Our target is TonB from an unclassified Lewinella, possibly just one domain of it. TonB proteins supply energy for transport across the bacterial outer membrane.

Target sequence: MQYLTLFFLLFAFTLSAQEKTEARKGPDEDGVYNVVEEMPMFLSDDCPTEGSRWDRKPCADKAMLEFVYENVTYPAVAQKAEAEGMAVVSFIVEPDGTISEPTLQRDPGTGLGEEALRVVQLMQTTTRWEPGLQNGKPVRARFNLPVKFDLGK

Starting nanobody: QVQLQESGGGLVQAGGSLRLSCAASGGTFSLEALAWFRQAPGKAREFAAGITLLFDDTDYEDSVKGRFTISRDNAKNTMYLQMNSLKPEDTAVYYCAASPENVGDGDWDADDFLYWGKGTQVTVSS

Modelled complex:
């Protein structure tokens, strides 16, 4: 069982690269796209709604980061330990612009991951997104949000 | 559709410098990461340098750290690779690549990059 999995991974490395690329363009078994033609973007009343997503992204990203860092509380244990790092929270942006299934993908420890997850859970109830687009249509798209914890900079 | 075009390649003597440019166009897409990959003759394409667009975090393959610097100019939709102290083993075709996916965990896998330029040749003579 584990030997078959390991052997299959080694043999399929060259074939898996082609299959991985094709699979990444389509949705997974839950209908979620990991790669889309137009990625989801955070909505803010302070940002333009016209123009390409490329031109609007800097404003949207700034607004998203402002939400995150206005709501983050550096965990006391991490602060006392001078722990720093990057948490990554994954979630799905739904076609209606809500987010679902927030999941901590990367946890640097000392409570940093849990705090990042809490902030995304707050985002889930208080914010809206422009959904990802594939062939011009809103789709379920995965977004991975890095949350950086930095004590002195 | 996102289009990428490299420029700035050429022939340089060992110890010299080059600056590569990658211009992006087709502003209907969102991009989360930009990177340079390189392919030496007879070898696989490998990651050289990358930058995330959310935090401007940079990462480098070990053999180029301290010699290469990736940067970008948002106003021009252009990414740069400043290459200093060039060595003959830096000889390769250099490709710029872009991903609409957020590359937050620092894994610069070529399969995560959807858009690719045609490449620019860099040749470092001894």
């Amino acid at each position: 069982m584990q030997y078959l999995t390991l052997f299959f991974l080694l043999f399929a490395f060259t074939l898996s690269a082609q299959e991985k690329t094709e699979a990444r363009k389509g949705p997974d078994e839950d209908g979620v796209y990991n790669v889309v033609e137009e990625m989801p973007m955070f909505l803010s009343d302070d940002c333009p709604t016209e123009g390409s997503r490329w031109d609007r992204k800097p404003c949207a990203d700034k607004a998203m980061l402002e939400f995150v860092y206005e709501n983050v509380t550096y965990p006391a244990v991490a602060q006392k330990a001078e722990a720093e790092g990057m948490a990554v929270v994954s979630f799905i942006v739904e076609p209606d612009g809500t987010i679902s299934e927030p999941t901590l993908q990367r946890d640097p420890g000392t409570g940093l991951g849990e705090e990042a997850l809490r902030v995304v859970q707050l985002m889930q109830t208080t914010t809206r997104w422009e959904p990802g687009l594939q062939n011009g249509k809103p789709v379920r798209a995965r977004f991975n949000l890095p949350v950086k914890f930095d004590l002195g900079k | 559709q996102v289009q990428l075009q490299e420029s700035g390649g050429g022939l340089v003597q060992a110890g010299g410098s080059l600056r590569l440019s990658c211009a992006a166009s087709g502003g209907t897409f969102s991009l989360e990461a930009l990177a340079w990959f390189r392919q030496a003759p007879g070898k696989a394409r490998e990651f050289a340098a990358g930058i995330t667009l959310l935090f401007d975090d940079t990462d480098y393959e070990d053999s180029v750290k301290g010699r290469f610097t990736i940067s970008r100019d948002n106003a021009k939709n252009t990414m740069y690779l400043q290459m200093n102290s060039l060595k003959p083993e830096d000889t390769a075709v250099y490709y710029c690549a872009a991903s609409p996916e957020n590359v937050g965990d620092g894994d610069w896998d070529a399969d995560d990059f959807l858009y690719w330029g045609k490449g620019t040749q860099v040749t470092v003579s001894s």

Its site spans helices bearing R24, K25, K57 and L65, a loop around V35, and strands carrying M86, R106, P146 and K148. Numbering runs sequentially along each chain, without an antibody scheme. Every structure and outcome here is computed; nothing is measured. All substitutions are in the nanobody, and each design is compared with the baseline, the best so far.

## Design 1

We begin with L54K and E101Y. In CDR2, L54 packs against target D61, M64, L65 and P146; in CDR3, E101 forms a salt bridge with target R24. Once these are adopted, predicted binding is far looser. No reliable pose emerges. Putting charge in a greasy patch and removing an ion pair could each hurt.

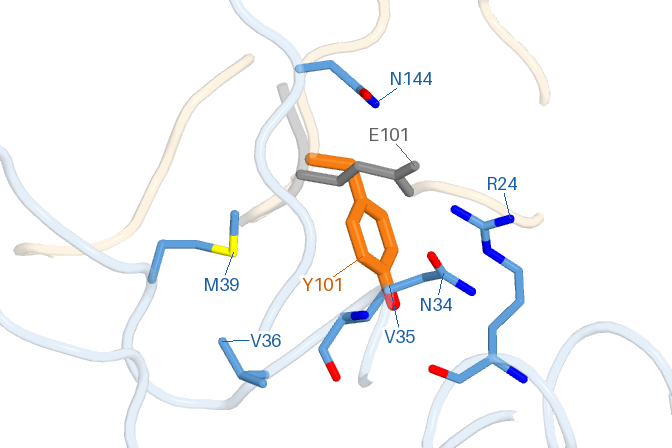
E101Y laid onto the earlier pose near target R24 and V35, with the old side chain gray, the new orange and the target blue. Each close-up shows one of several predicted models, with close polar atoms joined by dashes; only those that persist from model to model count as bonds in the text.

## Design 2

Here we examine F55L, E101K and L114D. F55 touches target L65, M86, P146 and K148, E101 pairs with R24, and L114 rests on target K25 and V35. Predicted binding is diminished. The pose is uncertain, though lysine at 101 might repel that arginine.

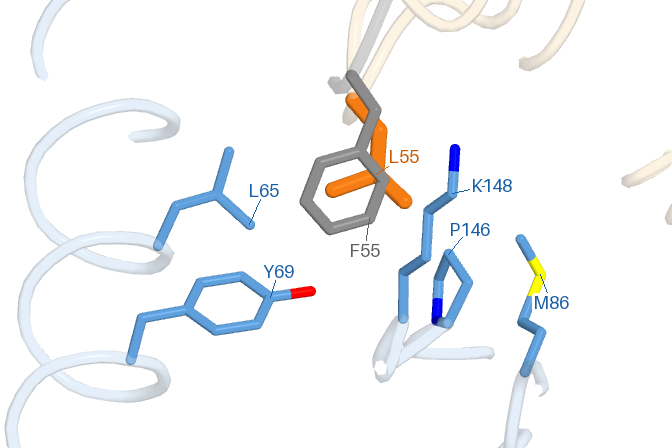
F55L near target L65, M86 and P146.

## Design 3

Next come E32K, D111E and L114D. In CDR1, E32 pairs with target K57, while D111 touches target K20 and L114 meets K25 and V35. The computed call: far worse. Without a dependable pose, we can only suspect the reversed charge or lost leucine packing.

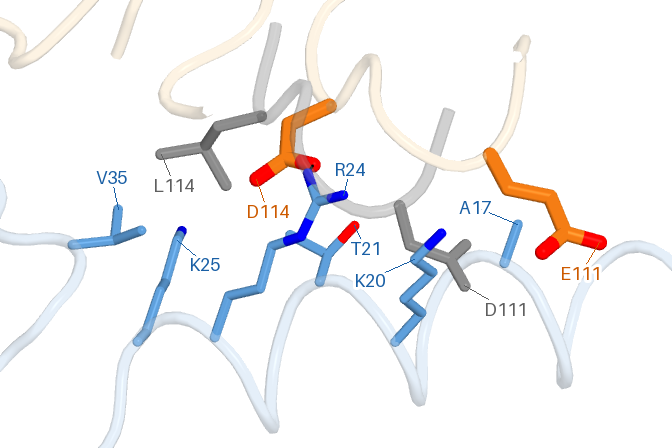
L114D and D111E near target K20, K25 and V35.

## Design 4

E32K now joins D57G. The original acids form salt bridges with target K57 and K148, respectively. With this variant, the modelled binder holds much more loosely. It finds no convincing pose, plausibly because both ion pairs disappear together.

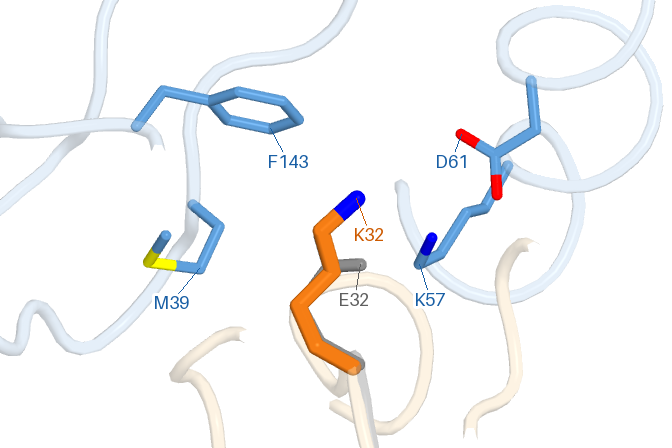
E32K laid onto the earlier pose near target K57 and D61.

## Design 5

Consider P100R, N102K, D105Y and D112E, all in CDR3. P100 packs on target V35 and M39, N102 hydrogen-bonds to the target's N144 backbone, D105 grazes target R106, and D112 pairs with R24. Expected binding is weakened. No pose is trustworthy, but added positive charge may suit this basic surface poorly.

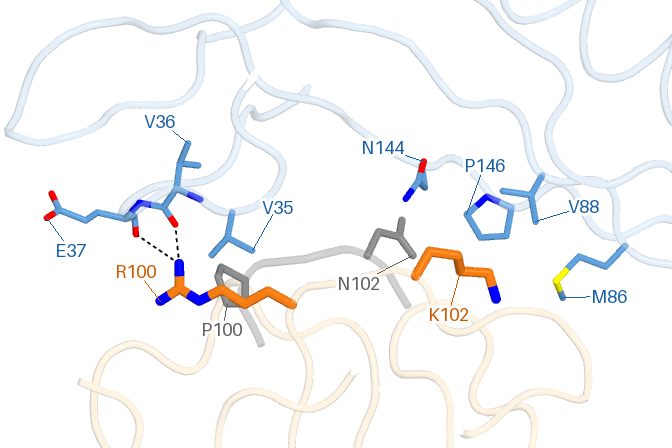
P100R and N102K near target V35, N144 and P146.

## Design 6

Now take T52S, E101Y, D105F and L114D. T52 has no stable contact and D105 only brushes target R106; E101 and L114 both touch target V35, and E101 also pairs with R24. The prediction: worse. Placement is again unresolved, and losing that salt bridge is one possible cause.

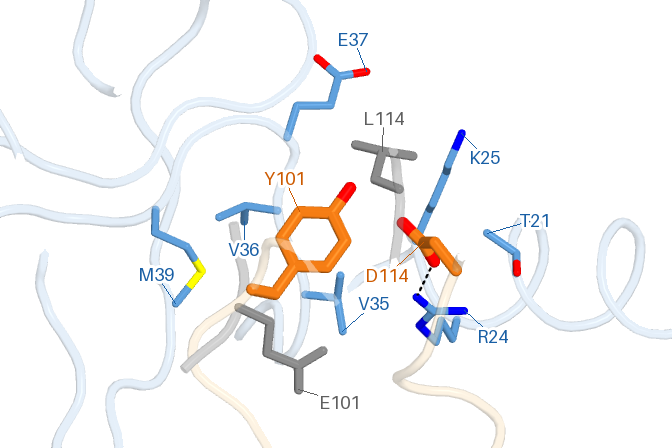
E101Y and L114D near target R24, K25 and V35.

## Design 7

This design combines T28R, F55L and D105Y. T28 skims target E38 and S52, F55 lies against target L65, M86, P146 and K148, and D105 skims R106. Once they are in, predicted binding is tighter, and all are carried into the baseline.

The pose shifts. Binder R28 packs on target W54 and pairs with target D55, while L55 keeps L65 and P146. Y105 packs on target M86 and P146, and its backbone hydrogen-bonds to R106. Turning glancing contacts into substantial ones probably helps. Yet F55L and D105Y each appeared in weaker designs, so the combination seems to matter.

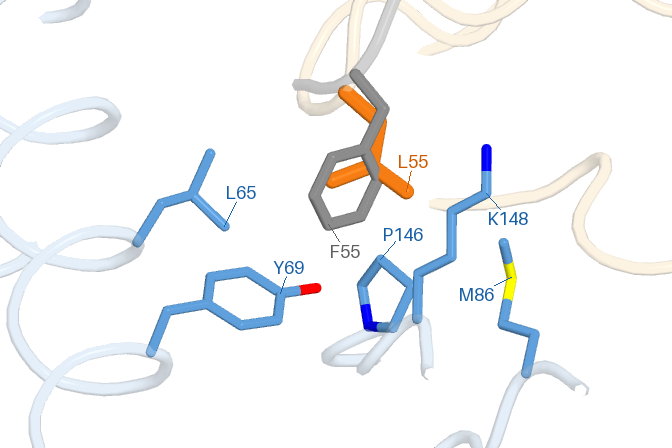
F55L near target L65, M86 and P146.

## Design 8

Here we test F29E, L31I, T52I and N102G. F29's backbone hydrogen-bonds to target W54, N102 bonds to the N144 backbone, and L31 and T52 lack steady partners. Predicted binding is greatly enhanced, making this the baseline.

Binder E29 pairs with target K25 and packs on V35, and I52 reaches target M86. I31 remains unengaged. G102 hardly touches target N144, but E101 gains a backbone hydrogen bond there. The new ion pair and hydrophobic packing are likely contributors, though neither is isolated.

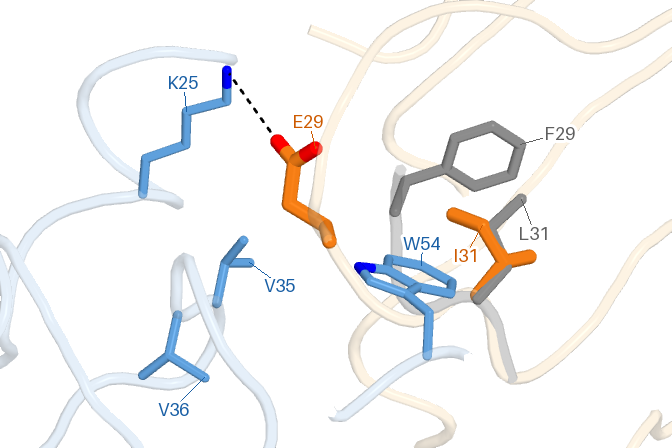
F29E and L31I near target K25, V35 and W54, with the old binder laid onto the new pose.

## Design 9

We turn to S30T and E32K. S30 touches target M39 and K57, while E32 by now only grazes K57. The computed call: better, and both enter the baseline.

T30 packs on target K57, K32 has no lasting contact, and Y105 adds packing on target N144. E32K accompanied large losses earlier; perhaps it is tolerated now because the old salt bridge has already gone.

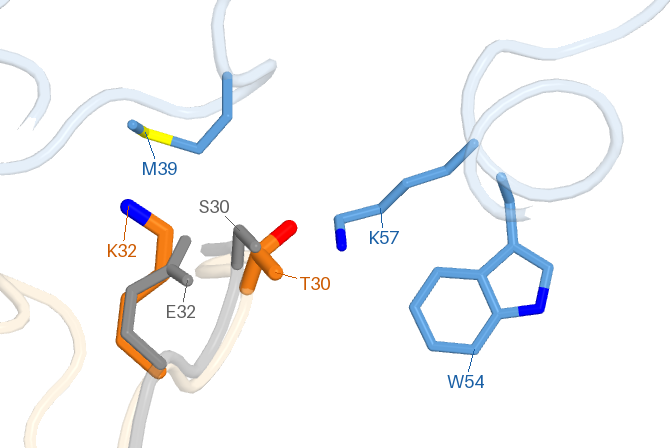
S30T and E32K near target M39, W54 and K57.

## Design 10

Next are D57N, V103N and Y105K. Binder D57 pairs with target K148, V103 brushes R24 and N144, and Y105 covers target V88, N144 and P146. With these adopted, modelled binding is much looser. N57 merely grazes target M86, N103 has no steady partner, and K105 just reaches target R106. Losing both an ion pair and aromatic packing likely explains the drop.

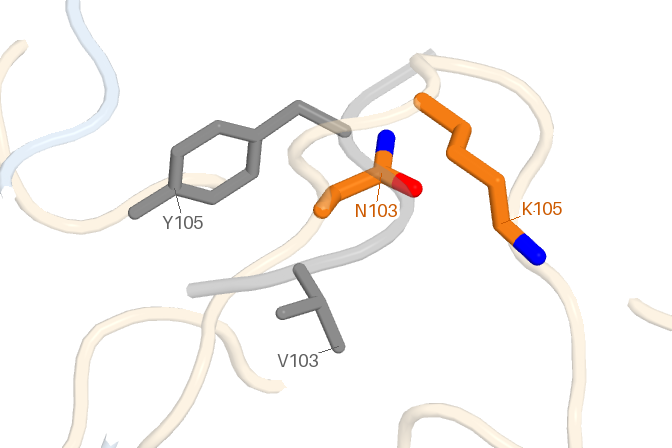
Y105K and V103N, with the old binder laid onto the new pose and no target residue close enough to draw.

## Design 11

Now we examine L54W, P100V, D107Y and D112E. L54 nestles against target M64, L65 and P146, P100 touches V35, D107 pairs with target R106, and D112 skims R24. Expected binding is sharply diminished. No credible pose results. Tryptophan may be too bulky here, or the lost salt bridge may matter.

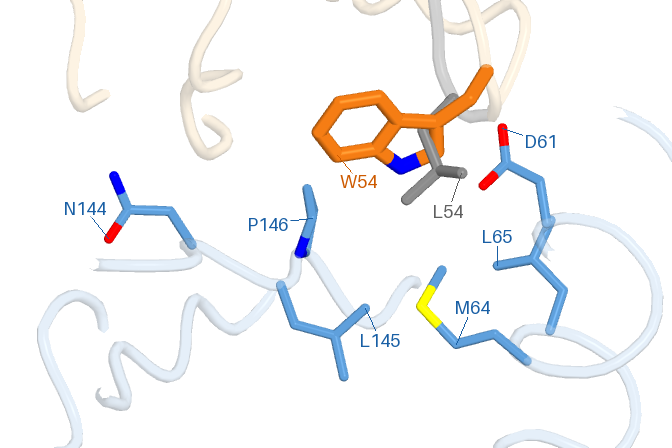
L54W near target M64, L65 and P146.

## Design 12

Take L55R, F113N and Y115R. L55 packs on target L65 and P146, F113 grazes R24, and Y115 grazes target T21 and K25. The prediction: far worse. In a shifted pose, R55 meets target L65 and Y69, N113 meets R24 and V35, and R115 lacks a steady partner. Binder E29 and T30 lose their contacts, suggesting that the shift costs CDR1 its hold.

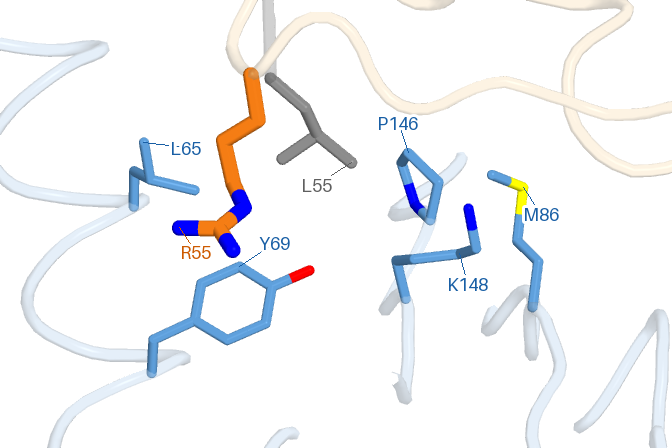
L55R near target L65, Y69 and P146.

## Design 13

Here come V103E and G106R. V103 lightly touches target R24 and N144, and G106 lightly touches target R106. Once they are introduced, predicted binding is far looser. Binder E103 packs on target P146 and the new arginine on M86. These contacts leave the loss unexplained, though charges may sit poorly on such nonpolar partners.

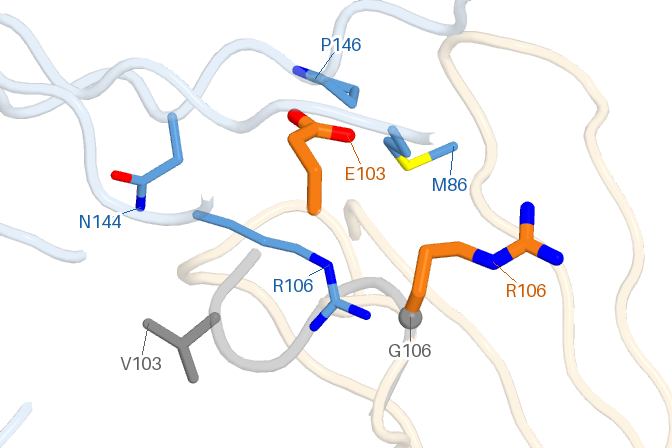
V103E and G106R near target M86, R106 and P146, with the old binder laid onto the new pose.

## Design 14

We look at R28N and L55F. R28 now pairs with target E37, and L55 rests on L65 and P146. Computed binding is greatly reduced, with no reliable pose. The starting design accommodated phenylalanine, so the lost salt bridge is a reasonable suspect, but we cannot separate the substitutions.

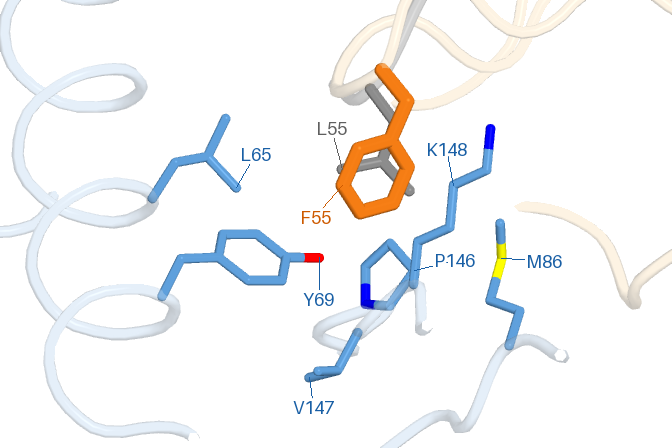
L55F near target L65, M86 and P146.

## Design 15

Consider T30S and L114D. T30 packs on target K57, and L114 on target T21 and R24. The computed call: far worse. S30 moves to target M39, and D114 forms a salt bridge with R24. That new ion pair apparently fails to repay the packing given up.

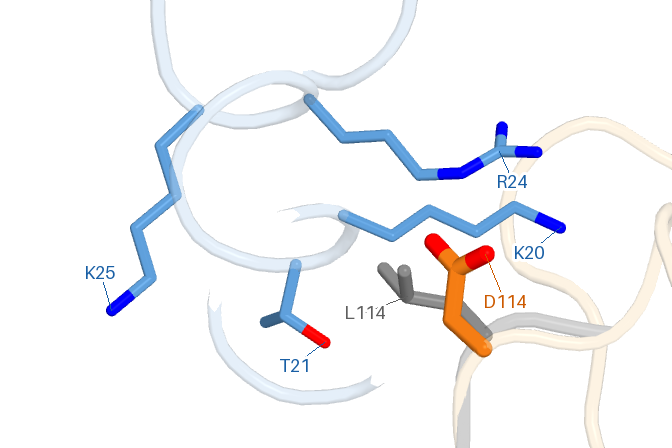
L114D near target T21, R24 and K25.

## Design 16

Here T30S and L114D join E29F and Y105F. E29 pairs with target K25, T30 touches K57, Y105 covers V88, N144 and P146, and L114 meets T21 and R24. With this variant, predicted binding is much looser. The pose shifts: F29 only brushes target E37, S30 meets M39, F105 packs on M86, and D114 pairs with R24. Losing the K25 salt bridge and established packing probably contributes.

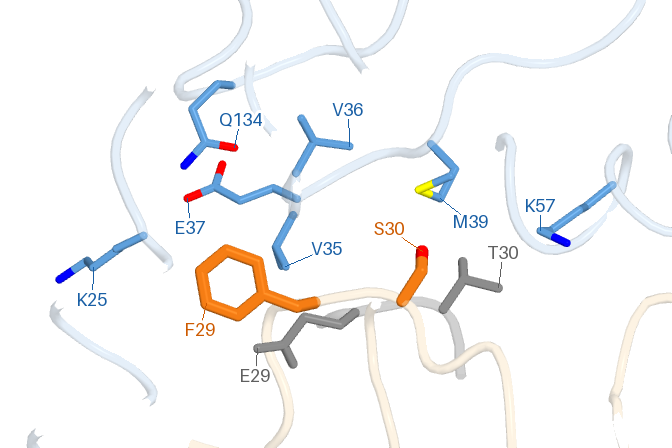
E29F and T30S near target K25, E37, M39 and K57.

## What this target wants

Design 9 is the overall best, with a confidently modelled interface and far better predicted binding than the start. It carries T28R, F29E, S30T, L31I, E32K, T52I, F55L, N102G and D105Y.

Final sequence: QVQLQESGGGLVQAGGSLRLSCAASGGRETIKALAWFRQAPGKAREFAAGIILLLDDTDYEDSVKGRFTISRDNAKNTMYLQMNSLKPEDTAVYYCAASPEGVGYGDWDADDFLYWGKGTQVTVSS

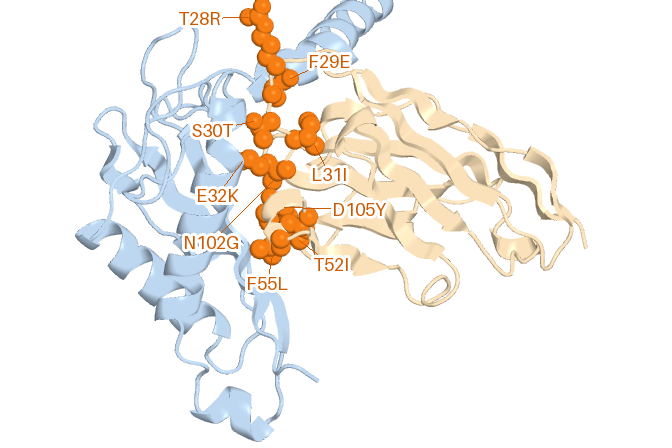
The final complex, with the target pale blue, the binder pale orange and changed side chains as orange spheres.

Since substitutions always came in groups, the lessons for individual positions are inferences. The predictions favor a nonpolar center: binder I52 on target M86, leucines at 54 and 55 against L65 and P146, and tyrosine at 105 across V88, N144 and P146. Around it they favor matched charges, with binder E29, D57, E101 and D107 meeting target K25, K148, R24 and R106, respectively, and binder R28 meeting target E37. Binder T30, P100 and L114 complete the packing.

They disfavor replacing those paired charges in the final design, putting lysine or tryptophan at 54, or placing positive charge at 55 or 105. They also disfavor aspartate at 114: every design carrying it is predicted to bind less well, even when it makes a salt bridge.